# Tuning an antibody Fv against a phage coil-containing protein

The starting design is an antibody Fv set against the helices of a coil-containing protein from an unclassified Caudoviricetes phage.

Target: MKKKGKTPEALKNRPTITERILPYYQGWNLLDTRRQFNDTGAQPSSISDILEVGRLLIGTETDDLYDFCSIYVIVEAAVLKELAEERKREIEKAKRKQKHG

Starting design: VH: QVQLQQSGAELVKPGASVKLSCKASGYTFTDFYMNWVRQRPEQGLEWIGWIDPEDGSTQYNEKFKGKATLTTDTSSSTAYMQLSRLTSEDSAVYFCARRFLFLPFDYWGQGTLVTVSA VL: DIVMTQSPATLSVTPGDRVSLSCRASQSVNRLLHWYQQKSHESPRLLIKYASVLQSGIPSRFSGSGSGSDFTLSINSVEPEDVGVYYCQNTSGGLVTFGAGTKLELK

Predicted starting complex, target first:
């Protein structure tokens, strides 16, 4: 289920819409550099890491942080899902090459 | 199935204004930013700006401030771009495209040709 | 502001060739670099997202690579229908920037 790109209240008072999108991009950059991987691929960021980044980027108001985290989880899940689907296609392609040789 | 259906071609005189439309279907209109892109003949893609249909907030490329005005009508799931004080340099194809936050433009409209001719 | 520099400006090819198109960002965009294909008289279409992920419906002969600031779109065996202009795009920072494009044409 796709969730809309809702804007946290703290971001609505910023002077440009670029500043309303920027924290999500900054969050992605900070969190993706520490991304964990296992046999199934890239792992989602922990809620505690997302909250720490949220506090840096938008502040400490509880409602604003919940909005930031919920939206960030949506965008991160969308990107990671598509990366995982691409990895699966690459693995299946390699298996077919081995089988048919 | 996501579709962005743009209004038909426009032939206008210099100094006039035109209002282009982009009707969205197949998704929740207010969940995505709507972007507008200009492509002049034999030229590349120029980002004009975007609008958040949820609250009407906009961001413009500095080059297009005062030239373009973006609005939406959420009841009809339609985005609009008004171009003012048209000159021959504004003759181009104009595209709408949707975007979720910092992700790429996954669906584009078919484009609207605007021709500015004396 | 991030400047996207594409090279070459034009690439003349023969069907079956393996080709590579370059896109460089003036600063790191992580993997938020996307590629679009525009055929004559058509809308651009999303080809590759996040540097390396093929959009649904795009032929497997297309691939993307790179991270940070240096990115490559590869076509491992060019088909005649691949003629068109290829644009890279970054979506970092909330603003949208396109490269100037690489025109792919047949010899």
């Amino acid at each position: 289920m796709k969730k809309k790109g809702k804007t946290p209240e703290a971001l609505k008072n910023r002077p440009t819409i670029t500043e309303r999108i920027l924290p999500y991009y900054q969050g992605w950059n900070l969190l993706d550099t520490r991304r964990q991987f296992n046999d199934t691929g890239a792992q989602p960021s922990s809620i505690s890491d997302i909250l720490e980044v949220g506090r840096l980027l938008i502040g400490t108001e509880t409602d604003d942080l919940y909005d930031f985290c919920s939206i960030y989880v949506i965008v991160e899940a969308a990107v990671l899902k598509e990366l995982a689907e691409e990895r699966k296609r690459e693995i299946e392609k390699a298996k077919r090459k081995q089988k048919h040789g | 199935q996501v579709q962005l259906q743009q209004s038909g071609a426009e032939l206008v005189k210099p100094g006039a204004s035109v209002k282009l439309s982009c009707k969205a279907s197949g998704y929740t209109f207010t969940d995505f930013y709507m972007n507008w892109v200009r492509q002049r003949p034999e030229q590349g893609l120029e980002w004009i700006g975007w609008i958040d249909p949820e609250d009407g907030s906009t961001q413009y490329n500095e080059k297009f401030k005062g030239k373009a005005t973006l609005t939406t009508d959420t009841s009809s799931s339609t985005a609009y771009m008004q171009l003012s004080r048209l000159t021959s340099e504004d003759s181009a194809v104009y595209f709408c495209a949707r975007r979720f936050l910092f992700l790429p433009f996954d669906y584009w409209g078919q484009g609207t040709l605007v021709t500015v001719s004396a | 502001d991030i400047v996207m520099t594409q090279s070459p400006a034009t690439l003349s090819v023969t069907p079956g060739d393996r080709v590579s198109l370059s896109c460089r960002a003036s600063q790191s965009v992580n993997r938020l670099l996307h590629w679009y294909q525009q055929k004559s008289h058509e809308s651009p279409r999303l080809l590759i997202k996040y540097a390396s992920v093929l959009q649904s419906g795009i032929p497997s002969r297309f691939s993307g690579s790179g991270s940070g600031s240096d990115f490559t779109l590869s076509i491992n065996s060019v088909e005649p229908e691949d003629v068109g202009v290829y644009y890279c795009q970054n979506t970092s920072g909330g603003l949208v920037t396109f490269g100037a494009g690489t025109k792919l044409e047949l010899k």

H: and L: mark heavy- and light-chain residues, numbered sequentially along each chain, and target residues have no prefix. Every structure here is modelled, and every effect on binding is calculated rather than measured.

H:Y33 and H:W50 cover I17 and I21, while H:D52, H:D55 and H:E54 form salt bridges with R20 or K4. CDR-H3 lays hydrophobic side chains across Y24, Y25, W28, I74 and V75. The light chain meets Y25 and W28 through L:L32, and the V79–E86 stretch through L:K49, L:Y50 and L:V53. Each variant is built on the incumbent, the best design so far, and compared with it.

## The third loops and their neighbours

H:F100G with L:G94D is predicted to bind more weakly. The variant cannot be placed reliably, so its contacts are unknown. Glycine removes a ring that lay against K4, I74 and V75, and aspartate puts a charge near T18 and nonpolar I21. Either could be costly.

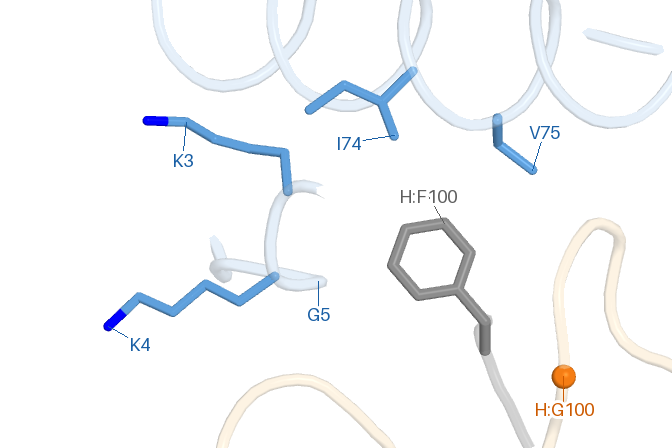
H:F100G overlaid on the earlier pose near K4, I74 and V75, with the old side chain gray, the new one orange and target residues blue. Dashes in these pictures mark polar contacts in a single prediction; the text follows the consensus of the predictions, so the two can differ.

L:S52M with L:S92R underperforms in silico, also without a trustworthy pose. L:S52 only grazed L83 and E86, whereas L:S92 sat against Y25, where a long, charged arginine may not fit.

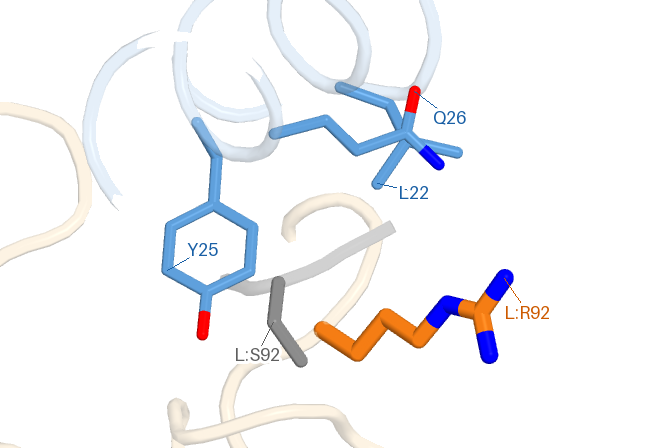
L:S92R beside L22, Y25 and Q26.

H:Y33F with L:V29Q is predicted to bind more tightly and becomes the incumbent. Without its hydroxyl, the ring keeps I21 and trades I17 for R20, plausibly suiting this largely nonpolar patch. Position L:29 moves from brushing Y25 to brushing N29, and the L:N30 backbone gains a hydrogen bond to W28. Neither change can be credited alone.

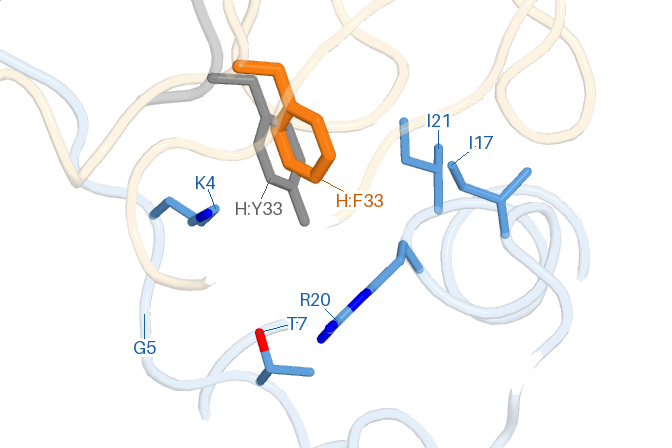
H:Y33F with I17, R20 and I21.

## Around Y25 and W28

H:D31Q with L:L32Y underperforms badly in silico and leaves the pose uncertain. H:D31 had no stable contact, while L:L32 rested against Y25 and W28. Tyrosine's bulk or hydroxyl may be awkward there, though the heavy-chain change could also contribute.

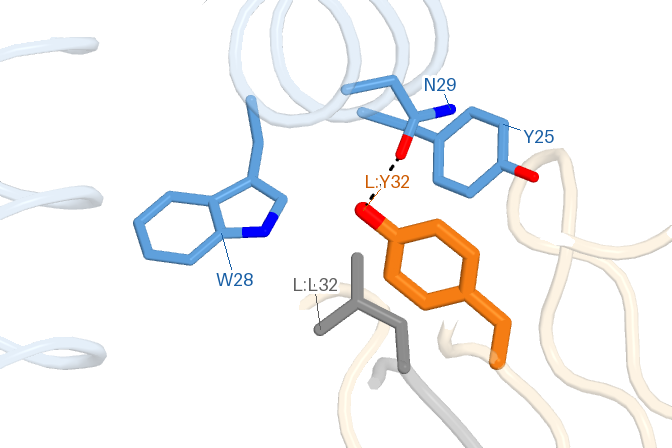
L:L32Y next to Y25, W28 and N29.

H:F102L with L:S52G is predicted to bind much more weakly, and no dependable pose emerges. H:F102 spanned Y24, Y25, W28 and V75. Leucine offers less surface and glycine may loosen CDR-L2, but the two effects cannot be separated.

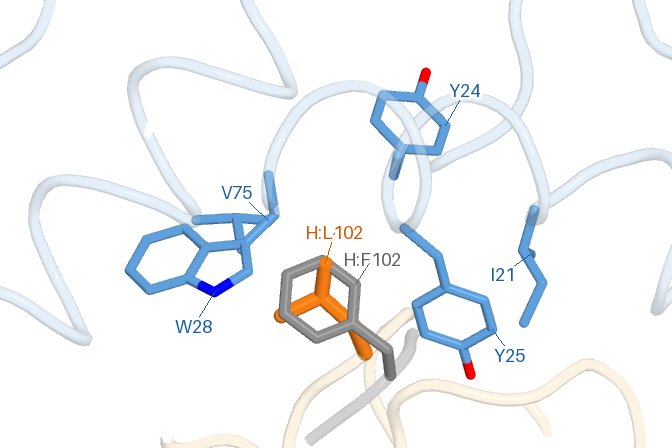
H:F102L among Y24, Y25, W28 and V75.

L:S28G with L:G93A underperforms in silico, its placement unresolved. L:S28 had no lasting contact, and L:G93 only skimmed I21, L22 and Y25. Contacts explain little here, though adding or removing glycine can alter loop shape.

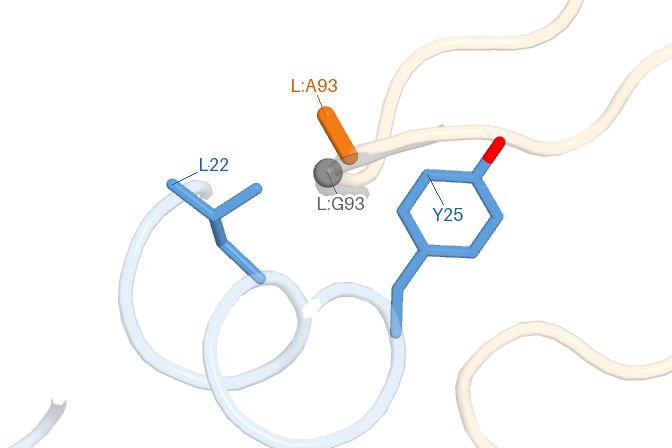
L:G93A near L22 and Y25.

For H:F100L with L:S92A, predicted binding is weaker. Alanine still meets Y25, but leucine gives up the ring's contact with V75 and merely grazes K3. H:L101 also loses Y24 and H:L103 loses V75, despite gains around T16 and I17. The ring may help seat the whole loop.

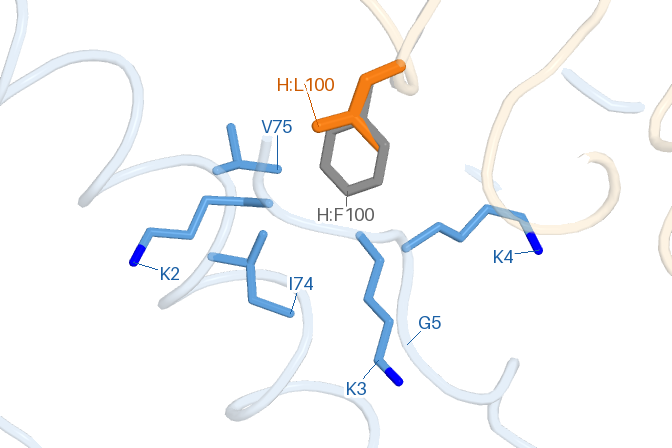
H:F100L with K3, K4, I74 and V75.

H:T30W with L:N30V is predicted to bind far more weakly, with no reliable model of the complex. L:N30 hydrogen-bonded to the N29 backbone, which a valine side chain cannot do. Tryptophan also adds considerable bulk where H:T30 had no regular contact.

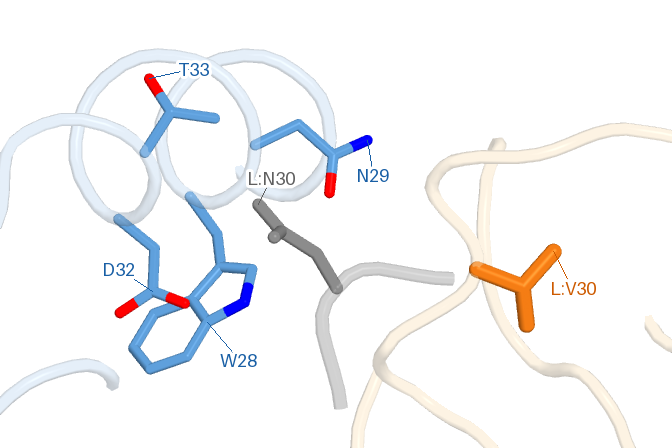
L:N30V overlaid on the earlier pose near W28, N29 and D32.

H:D52R with L:L32I performs about the same in silico, so the incumbent stays. H:D52 has no persistent contact in this design, and arginine makes none either. Isoleucine meets Y25 and W28 as leucine did, consistent with a swap between similar aliphatic side chains.

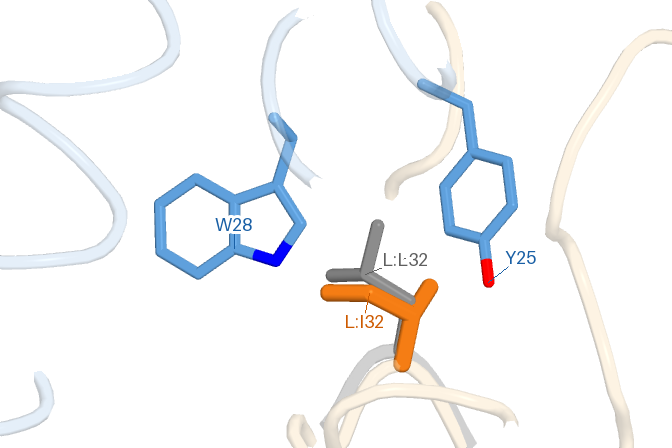
L:L32I against Y25 and W28.

H:T30I with H:F102D underperforms by a wide margin in silico and finds no convincing pose. H:T30 lay away from the contacts, so the likelier cause is aspartate, which would bury a charge among Y24, Y25, W28 and V75.

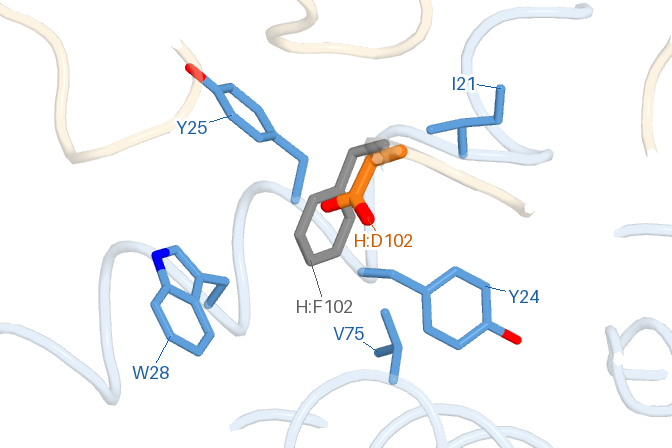
H:F102D overlaid on the earlier pose among Y24, Y25, W28 and V75.

## The T16–I21 patch and the aromatic face

H:Q59D with L:L32F is predicted to bind much more tightly, and both changes are carried forward. H:Q59 had only slight contact with T18 in the previous incumbent. Aspartate lies against T16 and I17 and hydrogen-bonds to T18's side chain and backbone. Phenylalanine keeps Y25 and W28, probably offering them a broader face than leucine, without tyrosine's hydroxyl. H:D31 now reaches K4, although H:F102 loses W28 and L:R31 loses its salt bridge with D32.

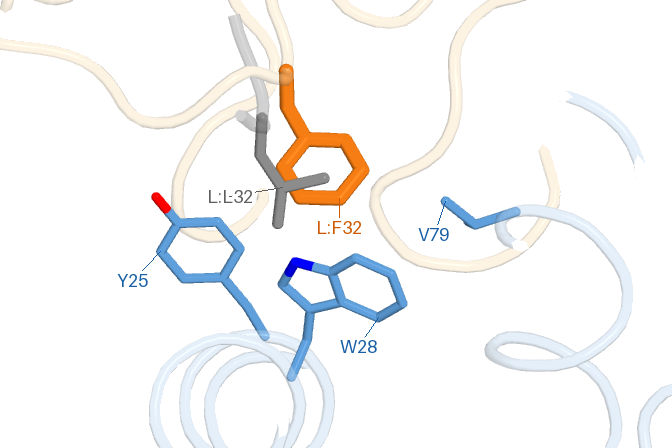
L:L32F with Y25, W28 and V79.

H:F102L with L:L95N leaves predicted binding about level and is not kept. Leucine retains Y24, Y25 and V75, and asparagine turns a packing contact with T18 into a hydrogen bond. Other CDR-H3 contacts with Y24 and V75 fade as hydrogen bonds appear elsewhere. The earlier loss with H:F102L may therefore reflect its partner change, or a greater need for that ring before L:F32 arrived.

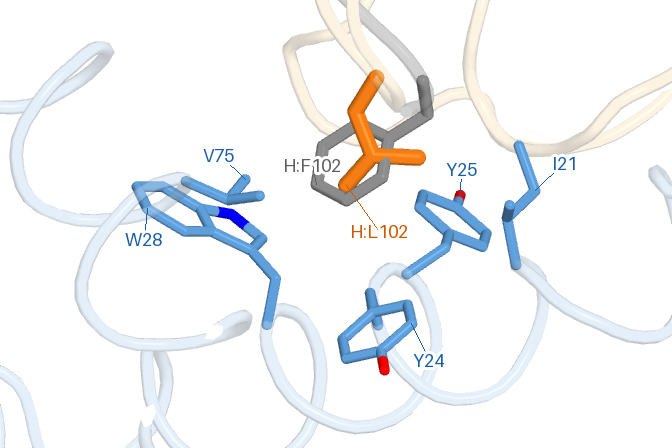
H:F102L beside Y24, Y25 and V75.

H:D31R with L:F32I is predicted to bind far more weakly. H:D31 lay against K3 and K4 and hydrogen-bonded to the K4 backbone. Arginine holds none of this, plausibly because the lysines repel it. The pose shifts, and H:D52 and H:E54 lose their salt bridges to K4. Isoleucine still reaches Y25 and W28, but its smaller surface may add to the loss.

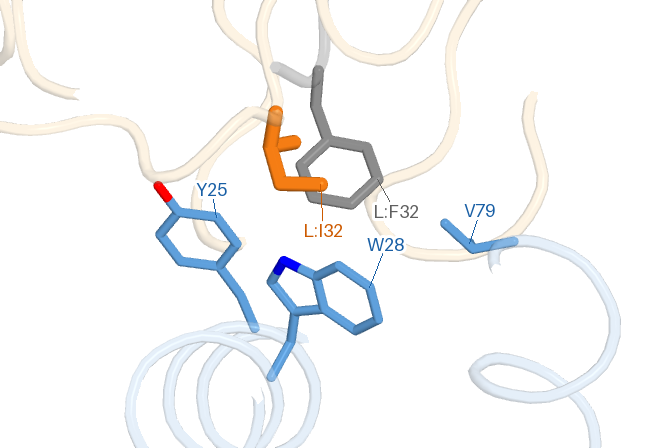
L:F32I with Y25, W28 and V79.

H:D59Q with L:G94A outperforms the incumbent in silico and replaces it. The restored glutamine keeps aspartate's contacts and adds a hydrogen bond to the I17 backbone. Alanine's methyl rests on I21, which glycine only skimmed, and L:N30 gains a hydrogen bond to Y25. Since the aspartate is dispensable here, L:F32 looks the likelier source of the earlier large gain.

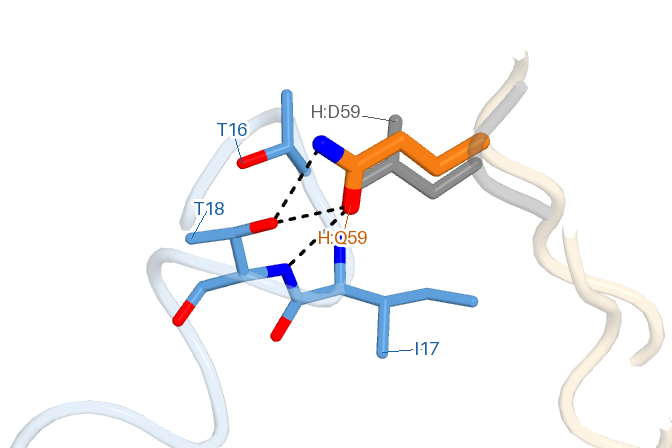
H:D59Q alongside T16, I17 and T18.

H:F33T with H:S57E underperforms heavily in silico. Threonine loses I17 and scarcely reaches I21, probably leaving both isoleucines poorly covered. Glutamate lies against I17 and gives up serine's hydrogen bond to R20 without forming a salt bridge. H:D31 also lets go of K3 and K4.

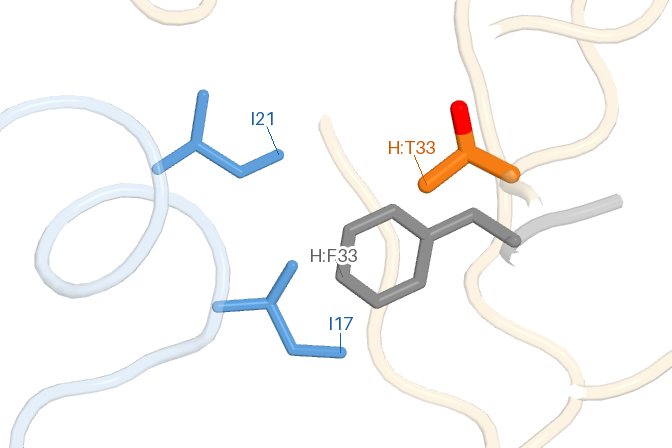
H:F33T facing I17 and I21.

## CDR-L2 and the V79–E90 helix

H:D52S with L:L54R is predicted to bind more weakly. Arginine forms salt bridges with E86 and E90, which leucine could not, but sits close to the like charge of R89. Serine makes no stable contact where H:D52 brushed I17, and H:D31 loses K3 and K4. The new salt bridges seem not to offset these costs.

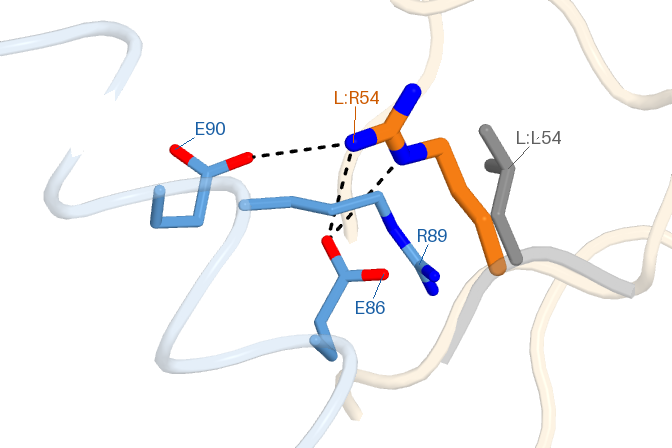
L:L54R near E86, R89 and E90.

L:Y50R with L:S92A underperforms sharply in silico, and its pose is undetermined. L:Y50 lay across V79 and E82, a flat contact that arginine may not reproduce despite complementing E82's charge. Alanine also removes the hydroxyl of L:S92, which by now hydrogen-bonds to Y25.

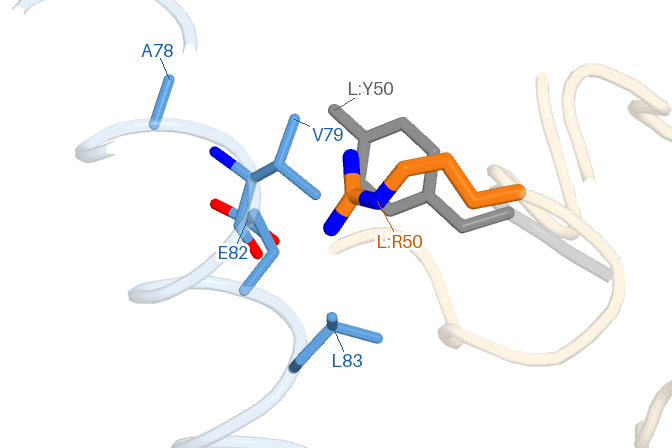
L:Y50R overlaid on the earlier pose near V79, E82 and L83.

## What the target wants

The best design carries H:Y33F, L:V29Q, L:L32F and L:G94A, with H:Q59 restored. It is predicted to bind much more tightly than the start, with a confidently modelled interface.

Final design: VH: QVQLQQSGAELVKPGASVKLSCKASGYTFTDFFMNWVRQRPEQGLEWIGWIDPEDGSTQYNEKFKGKATLTTDTSSSTAYMQLSRLTSEDSAVYFCARRFLFLPFDYWGQGTLVTVSA VL: DIVMTQSPATLSVTPGDRVSLSCRASQSQNRFLHWYQQKSHESPRLLIKYASVLQSGIPSRFSGSGSGSDFTLSINSVEPEDVGVYYCQNTSGALVTFGAGTKLELK

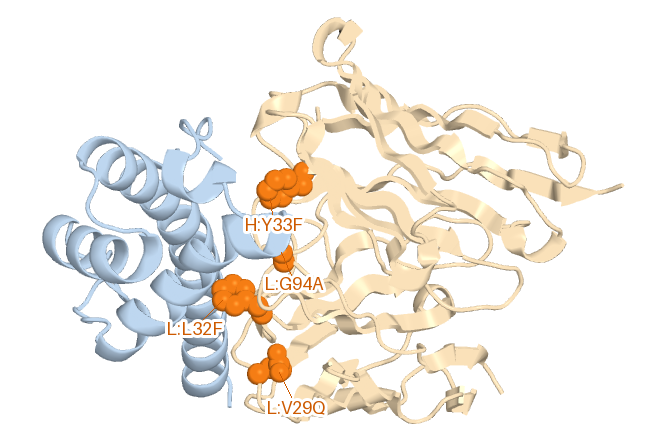
The final complex, with the target pale blue, the binder pale orange and side chains that differ from the start as orange spheres.

Because changes came in pairs, preferences at single positions are inferences. The predictions favor a hydrophobic centre: H:F33 and H:W50 over I17 and I21, a small methyl from L:A94 against I21, and L:F32 against Y25 and W28. CDR-H3 should cover Y24, Y25, I74 and V75, with a ring at H:100 and a large nonpolar side chain at H:102, where leucine can suffice. L:Y50 supplies another ring over V79 and E82.

Around that centre, they favor matched polar groups. H:D31, H:E54 and H:D55 face the basic K3, K4 and R20, and L:K49 pairs with E82. H:S57 hydrogen-bonds to R20, H:Q59 to I17 and T18, and L:N30 and L:S92 to Y25.

The predictions argue against shrinking the rings at H:33, H:100 or L:32, burying a charge in the hydrophobic centre, or placing a positive charge beside K3 and K4. Extra salt bridges at the rim do not by themselves ensure tighter predicted binding.